# Shaping a minibinder for a DUF5615 protein

The starting design was an 81-residue helical minibinder that held two helices and an extended C-terminal tail against a DUF5615 domain-containing protein from Cytophagales.

Target sequence: MVMLLFDENISFRIVKRVADFFPGSLHVSDVLTKPSSDQAIFDHARTPHFCIVTFDSDFQMLQALNGFPPKIIWLRIGNTSTLSIVDRLISHADQIRSFGEDSEFGTIEIY

Starting binder: SRFDWRAALEEEGVDAAEFFRRFEAGEPYPSADRARIAEKVRRVFRREIREGGLSRREFERLMRLYYEFLRHLGRIAPPIQ

The two are predicted to dock like this:
Amino acid sequence: MVMLLFDENISFRIVKRVADFFPGSLHVSDVLTKPSSDQAIFDHARTPHFCIVTFDSDFQMLQALNGFPPKIIWLRIGNTSTLSIVDRLISHADQIRSFGEDSEFGTIEIY
Amino acid sequence: SRFDWRAALEEEGVDAAEFFRRFEAGEPYPSADRARIAEKVRRVFRREIREGGLSRREFERLMRLYYEFLRHLGRIAPPIQ
Repeated sequence: MVMLLFDENISFRIVKRVADFFPGSLHVSDVLTKPSSDQAIFDHARTPHFCIVTFDSDFQMLQALNGFPPKIIWLRIGNTSTLSIVDRLISHADQIRSFGEDSEFGTIEIY
Repeated sequence: SRFDWRAALEEEGVDAAEFFRRFEAGEPYPSADRARIAEKVRRVFRREIREGGLSRREFERLMRLYYEFLRHLGRIAPPIQ
């Protein structure tokens, strides 16, 4: 089972829209008190093993320093609508789950 | 200022000439070696971030290069188009 943790730059409303495909997914506002550092978000996502969904390269940097878990789903499509993000995640849910469950890869890019 | 990848890789026991030859040619390492080489590259990168006194621009360039090294070493999942 793969759970997603959505970064601050993504609408919290995304959680309900992906719930059927990624049960247990959360937005950072659900689990941390603002303001939260990227390090705090990263540490929280390590246990349980969330995949962090973000537009930002900063989480890739933290993973470079600390390894995975957590894994990173890096949205390379620029800032776009919540519905477009939902569509990409749901349309490729099997690939994202396979990524989240393997021990080989720490980062996957969505274009 | 300018980071010496060759010296740093050699300190970790990576043949820097072979690393860059494969990287420039797009020639992958054998599957058995990729994780080991990637861990050594990660240690080099972590040291430079912690000790290098990098400007924001230098840091961003370093991150882009490191990501390309990880891609070369098969540590990045096939992208979703």

Binder helices 3 and 4 flanked the target helix bearing Gln60, Met61, Ala64 and Leu65, while the binder's Tyr67 and Arg71 reached the target's Glu109. The tail ran along the target strand from Thr107 to Ile110, making backbone hydrogen bonds through Ala77 and Ile80. All structures were computed, and effects on binding were inferred from them rather than measured. Each variant was built on the working design, the best one so far.

## The tail and the end of helix 4

R71K+R75Y left predicted binding about the same. The binder's arginines had formed salt bridges with the target's Glu109 and Glu104, whereas the replacements only grazed the surface. Those bridges appeared dispensable here, and the working design was unchanged.

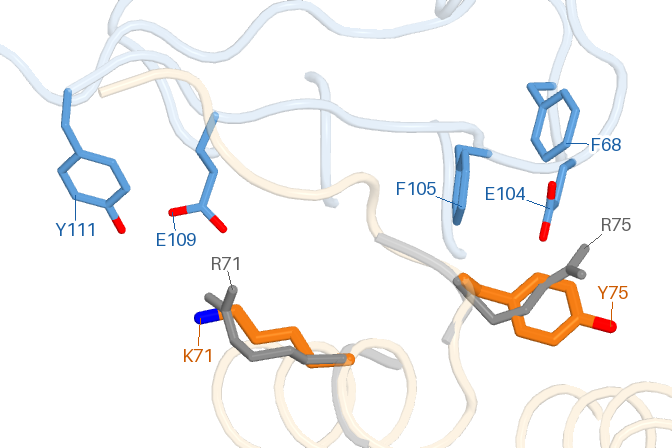
R71K+R75Y near target Glu104, Phe105 and Glu109, with old side chains gray, new ones orange and target residues blue. Only one of the repeated predictions is pictured each time, with dashes for its possible hydrogen bonds; only those that persist from model to model count as bonds in the text.

A77V+P79G was expected to be a weaker binder. Binder Ala77 had nestled against the target's Phe99, Phe105 and Ile108, and Pro79 against its Tyr111; the variant could not be placed reliably. Crowding by valine or a floppier tail from glycine could have been responsible.

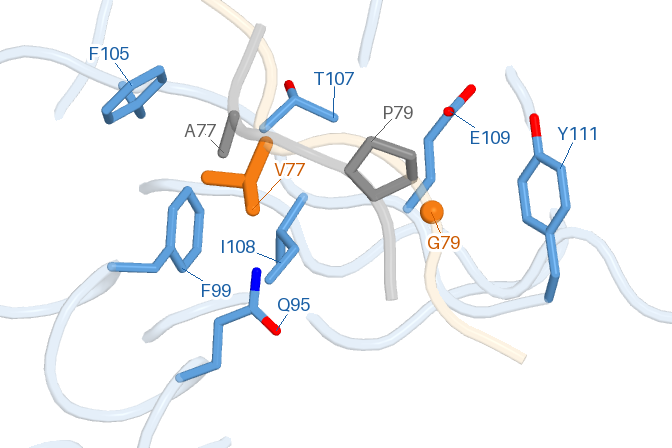
A77V+P79G near target Phe99, Phe105, Ile108 and Tyr111.

I80V alone also gave a weaker predicted binder. Valine kept the backbone hydrogen bonds to the target's Glu109 and Tyr111 and still met its His92, Gln95 and Ile110, but no longer reached Ile96 or Ile108. Being a carbon shorter, it probably underfilled this largely hydrophobic pocket.

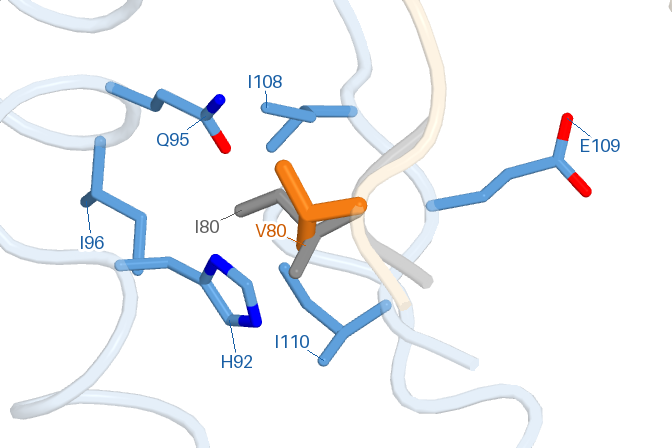
I80V among target His92, Ile96, Ile108 and Ile110.

With M63Q+A77G+I80K, a much weaker binder was expected. No dependable complex emerged. Binder Met63, which had rested on the target's Gln60 and Met61, became polar, Ala77 lost its methyl group, and a charge replaced the pocket-filling Ile80. Any of these could have hurt.

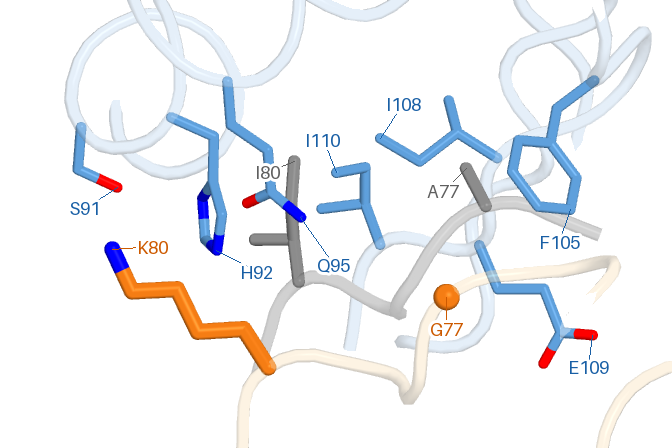
A77G and I80K near target His92, Phe105, Ile108 and Ile110.

A77R was predicted to be a weaker binder, with an uncertain position on the target. This lone substitution suggested that a long, charged side chain did not suit the space alanine had occupied beside the target's Phe99, Phe105 and Ile108.

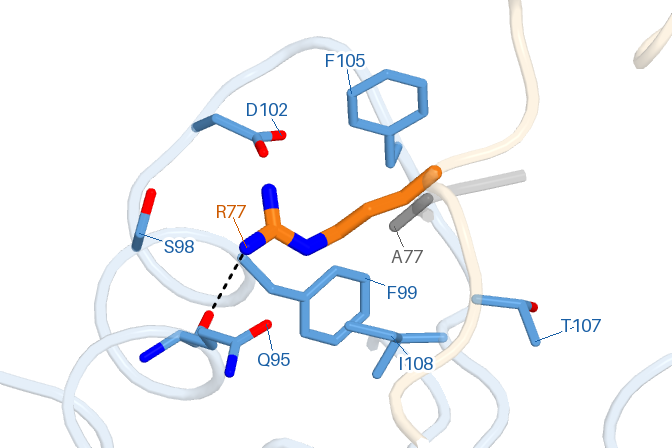
A77R beside target Phe99, Phe105 and Ile108.

Y66L+A77P+P79R likewise lowered predicted binding and left the arrangement unresolved. Binder Tyr66 had covered the target's Ala64, and Pro79 its Tyr111. Proline lacks an amide hydrogen, so at position 77 it may have disrupted backbone pairing with target Thr107, though its effect was not isolated.

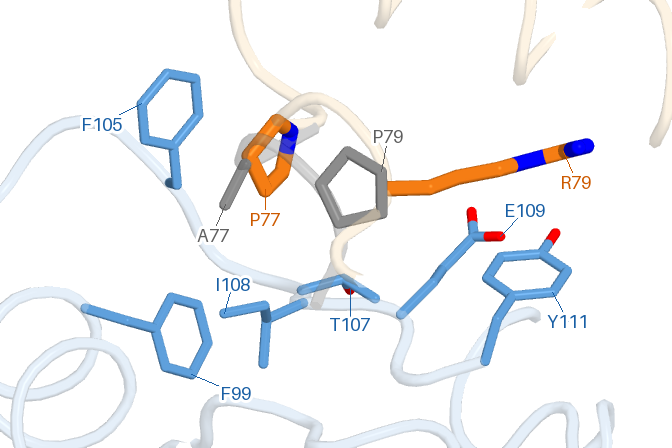
A77P and P79R near target Phe105, Thr107 and Tyr111.

A77E was expected to be a far weaker binder, and no credible complex was found. Since both charges had now fared poorly at binder position 77, the site probably called for something small and nonpolar.

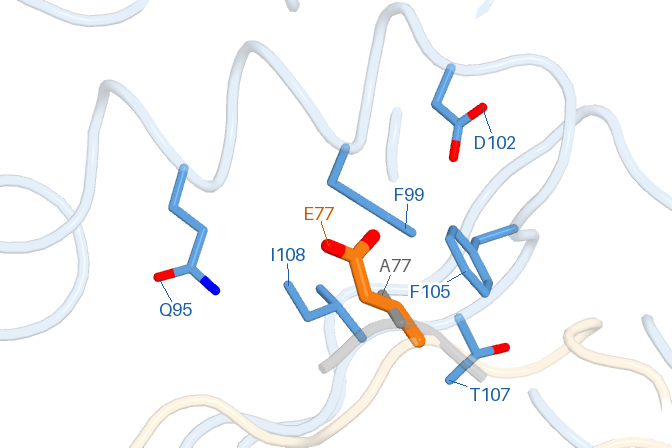
A77E near target Phe99, Asp102, Phe105 and Ile108.

For Y67K+I80H, the expectation was again a much weaker binder, with no settled binding mode. Binder Tyr67 had lain against the target's Gln60, Trp74 and Thr107 and hydrogen-bonded to its Glu109. Lysine removed that ring while histidine brought polarity to the Ile80 pocket. The starting sequence remained the working design.

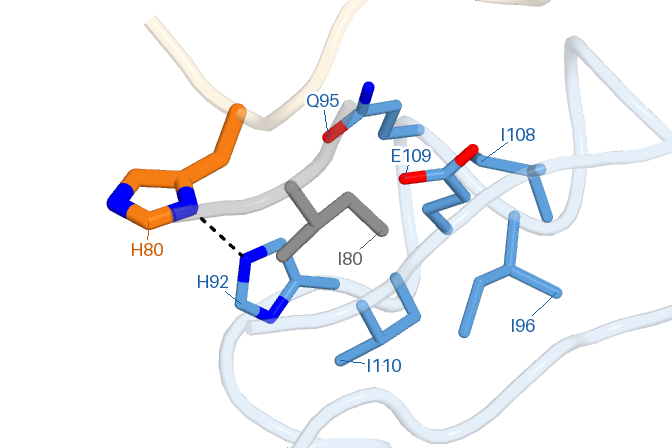
I80H among target His92, Ile96, Ile108 and Ile110.

## The helical face and the adjoining tail

F59L+M63F was expected to be a stronger binder and became the working design. Binder Phe63 kept methionine's contacts with the target's Gln60 and Met61 and added Ser57, while Leu59 only brushed Met61. On helix 3, Arg50 engaged target Leu65 as Arg42 lost contacts. A ring at 63 plausibly covered this patch better, although the substitutions were only tested together.

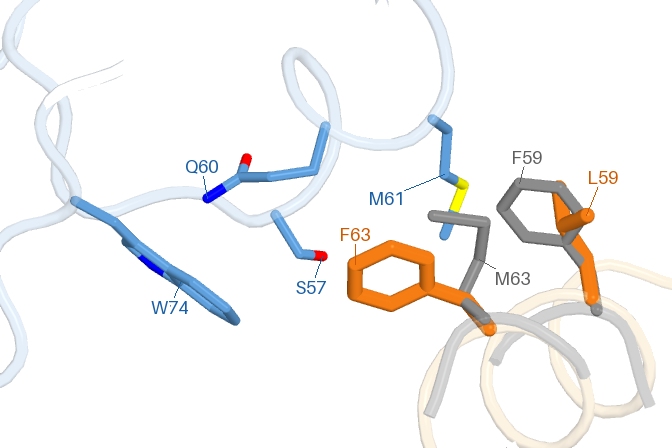
F59L+M63F beside target Ser57, Gln60, Met61 and Trp74.

R50E+Y66A+A77L produced a far weaker predicted binder that could not be docked with confidence. It replaced the binder arginine that had hydrogen-bonded to target Leu65, stripped the ring from above target Ala64 and enlarged position 77. The last change fitted the earlier pattern, but the blame could not be divided.

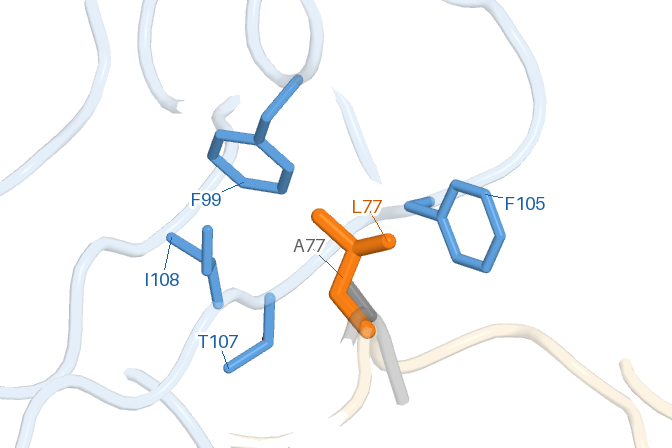
A77L against target Phe99, Phe105, Thr107 and Ile108.

Y66F+G74I+A77L was also expected to be a much weaker binder, its placement unclear. Binder position 66 kept a ring this time, while Gly74, which had skimmed target Phe105, gained a branched side chain. The recurring leucine at 77 was a likely culprit, though losing glycine could also have strained the loop.

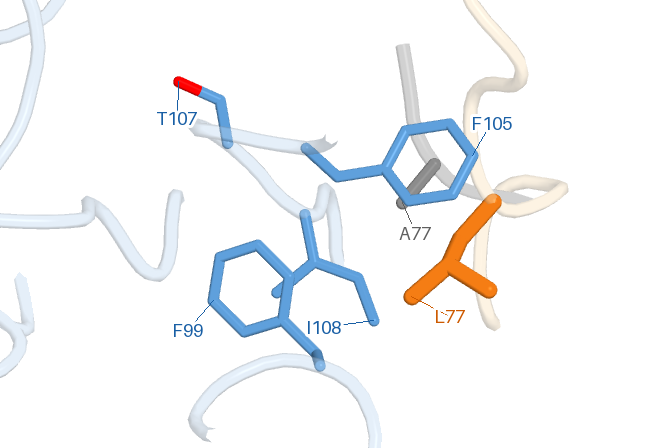
A77L with target Phe99, Phe105, Thr107 and Ile108.

I49V yielded a stronger predicted binder and was carried forward. Valine still touched target Leu65, which binder Phe45 now reached too, and binder Pro78 met target Phe105. The binder's Arg50 let go of Leu65, and its Arg46 of Ala64. The smaller side chain may have let helix 3 settle differently.

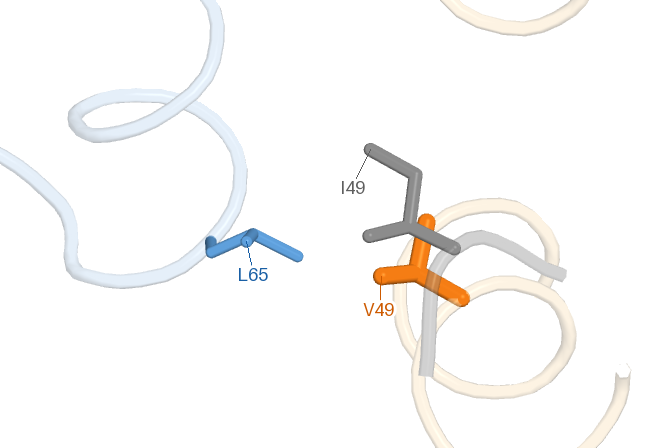
I49V next to target Leu65.

P78A+I80L was expected to be neither a stronger nor a weaker binder and was not kept. Leucine preserved the backbone bonds and the pocket contacts apart from target Ile96, so it seemed a tolerable stand-in. Alanine gave up proline's contact with target Phe105. Binder Ala77 lost its hold on target Phe99 and Thr107, while binder Gln81 gained a hydrogen bond to target His92.

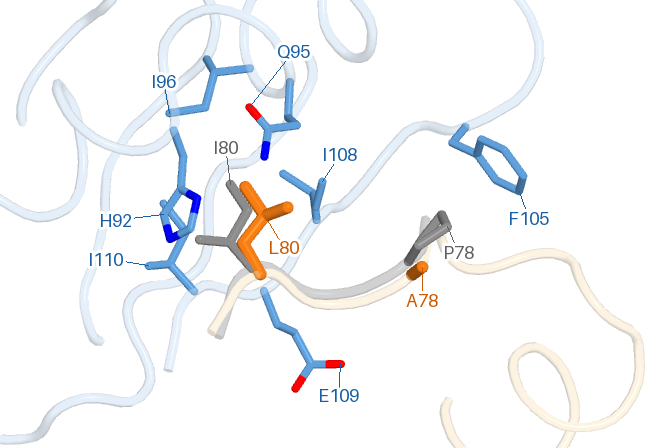
P78A+I80L near target His92, Ile96, Phe105 and Ile108.

A far weaker binder was predicted for Y67M+I80W. Binder Met67 lost the hydrogen bond to target Glu109 and made only glancing contact with Gln60 and Trp74. Binder Trp80 touched the target's His92 and Ile110 but lost Gln95, Ile96, Ile108 and the backbone pairing, suggesting it was too bulky for the pocket.

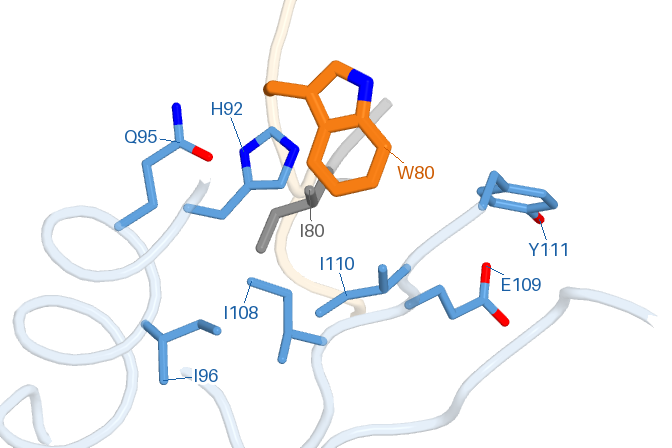
I80W near target His92, Ile96, Ile108 and Tyr111.

## The rim of the interface and its surroundings

S31R+Y66H was expected to be a stronger binder and became the working design. Binder Ser31 had made no lasting contact, whereas Arg31 formed a salt bridge with target Glu104. His66 stayed against target Ala64, and binder Arg42 gained contacts with Ala64 and Asn66. The new charge pair may have helped, but neither substitution was tested alone.

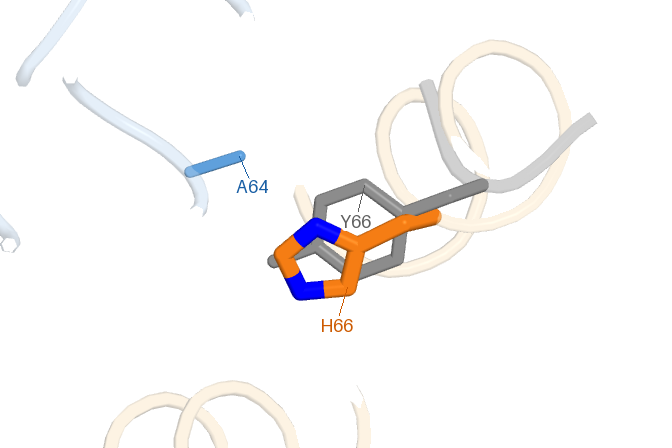
Y66H next to target Ala64.

V49P+R75E+I80S made for a much weaker predicted binder. Binder Pro49 left target Leu65 and may have distorted helix 3. Glu75 lost arginine's contacts with target Glu104, whose charge it now shared. Ser80 kept hydrogen bonds to the target backbone but no longer reached Gln95, Ile96 or Ile108.

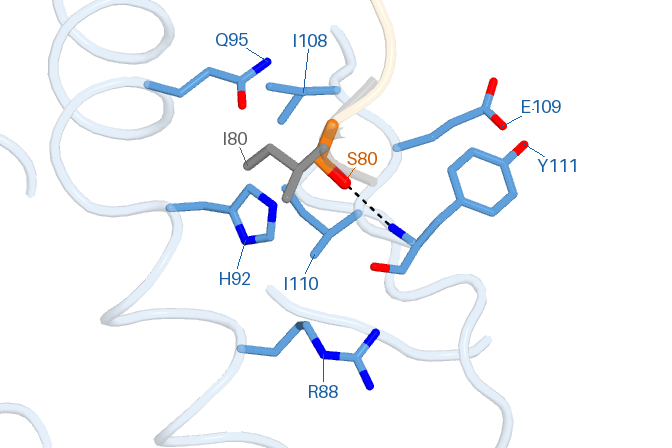
I80S near target His92, Gln95, Ile108 and Ile110.

E60A+R75Y was expected to be a weaker binder and was set aside. Binder position 60 had no persistent target contact before or after. Tyr75 kept the backbone bond to target Gly106 but lost Phe68 and Glu104, and binder Arg42 lost its grip around target Leu65. Because R75Y had appeared earlier in a neutral variant, its cost may have depended on context or come from E60A.

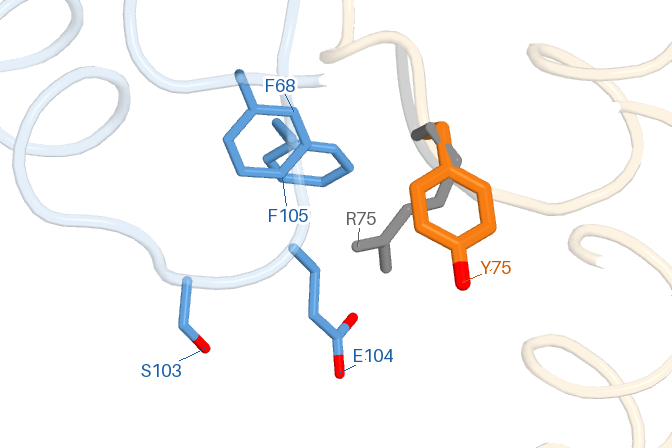
R75Y near target Phe68, Glu104 and Phe105.

Expected to be a stronger binder, F20Y+R50E+R64E was adopted. None of these binder positions held a stable target contact before or after, Arg50 having already left the interface. Elsewhere, binder Phe45 gained target Met61, and binder Arg46 hydrogen-bonded to target Leu65 and Asn66. The effect was presumably indirect, and the contacts did not reveal its cause.

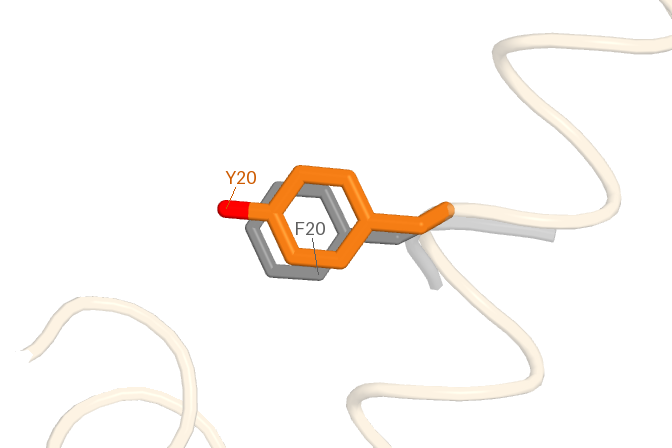
F20Y, with no target residue close enough to be drawn.

## The interface as a whole

That last variant, carrying F20Y+S31R+I49V+R50E+F59L+M63F+R64E+Y66H, was the best overall. It had a confidently modelled interface and was expected to be a far stronger binder than the start.

Final binder: SRFDWRAALEEEGVDAAEFYRRFEAGEPYPRADRARIAEKVRRVFRREVEEGGLSRRELERLFELHYEFLRHLGRIAPPIQ

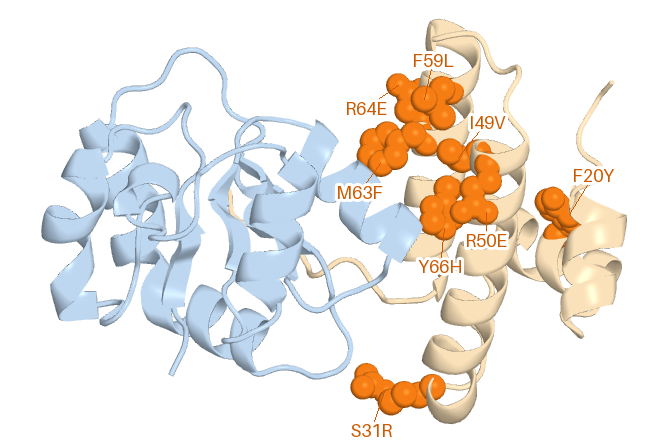
The final complex, with the target pale blue, the binder pale orange and side chains that differ from the start as orange spheres.

The predictions favored a binder tail paired with the target's strand, with alanine at 77 beside the target's Phe99 and Phe105, and a medium-sized aliphatic residue at 80 in the pocket lined by its Ile96, Ile108 and Ile110. Isoleucine suited that pocket, and leucine appeared tolerable. Every variant that replaced Ala77 fared worse, as did those with a shorter, polar or bulky aromatic residue at 80.

On the binder's helices, the predictions favored Phe63 with Leu59 over target Met61, Val49 against target Leu65, and Tyr67 between target Trp74 and Glu109, although Tyr67 was never replaced alone. At the rim, the best design used Arg42 and Arg46 to hydrogen-bond to the backbone of target Leu65, His66 to cover target Ala64, and Arg31, Arg71 and Arg75 to meet the target's Glu104 and Glu109. The clearest things to avoid were charge at binder position 77 and an underfilled pocket at 80.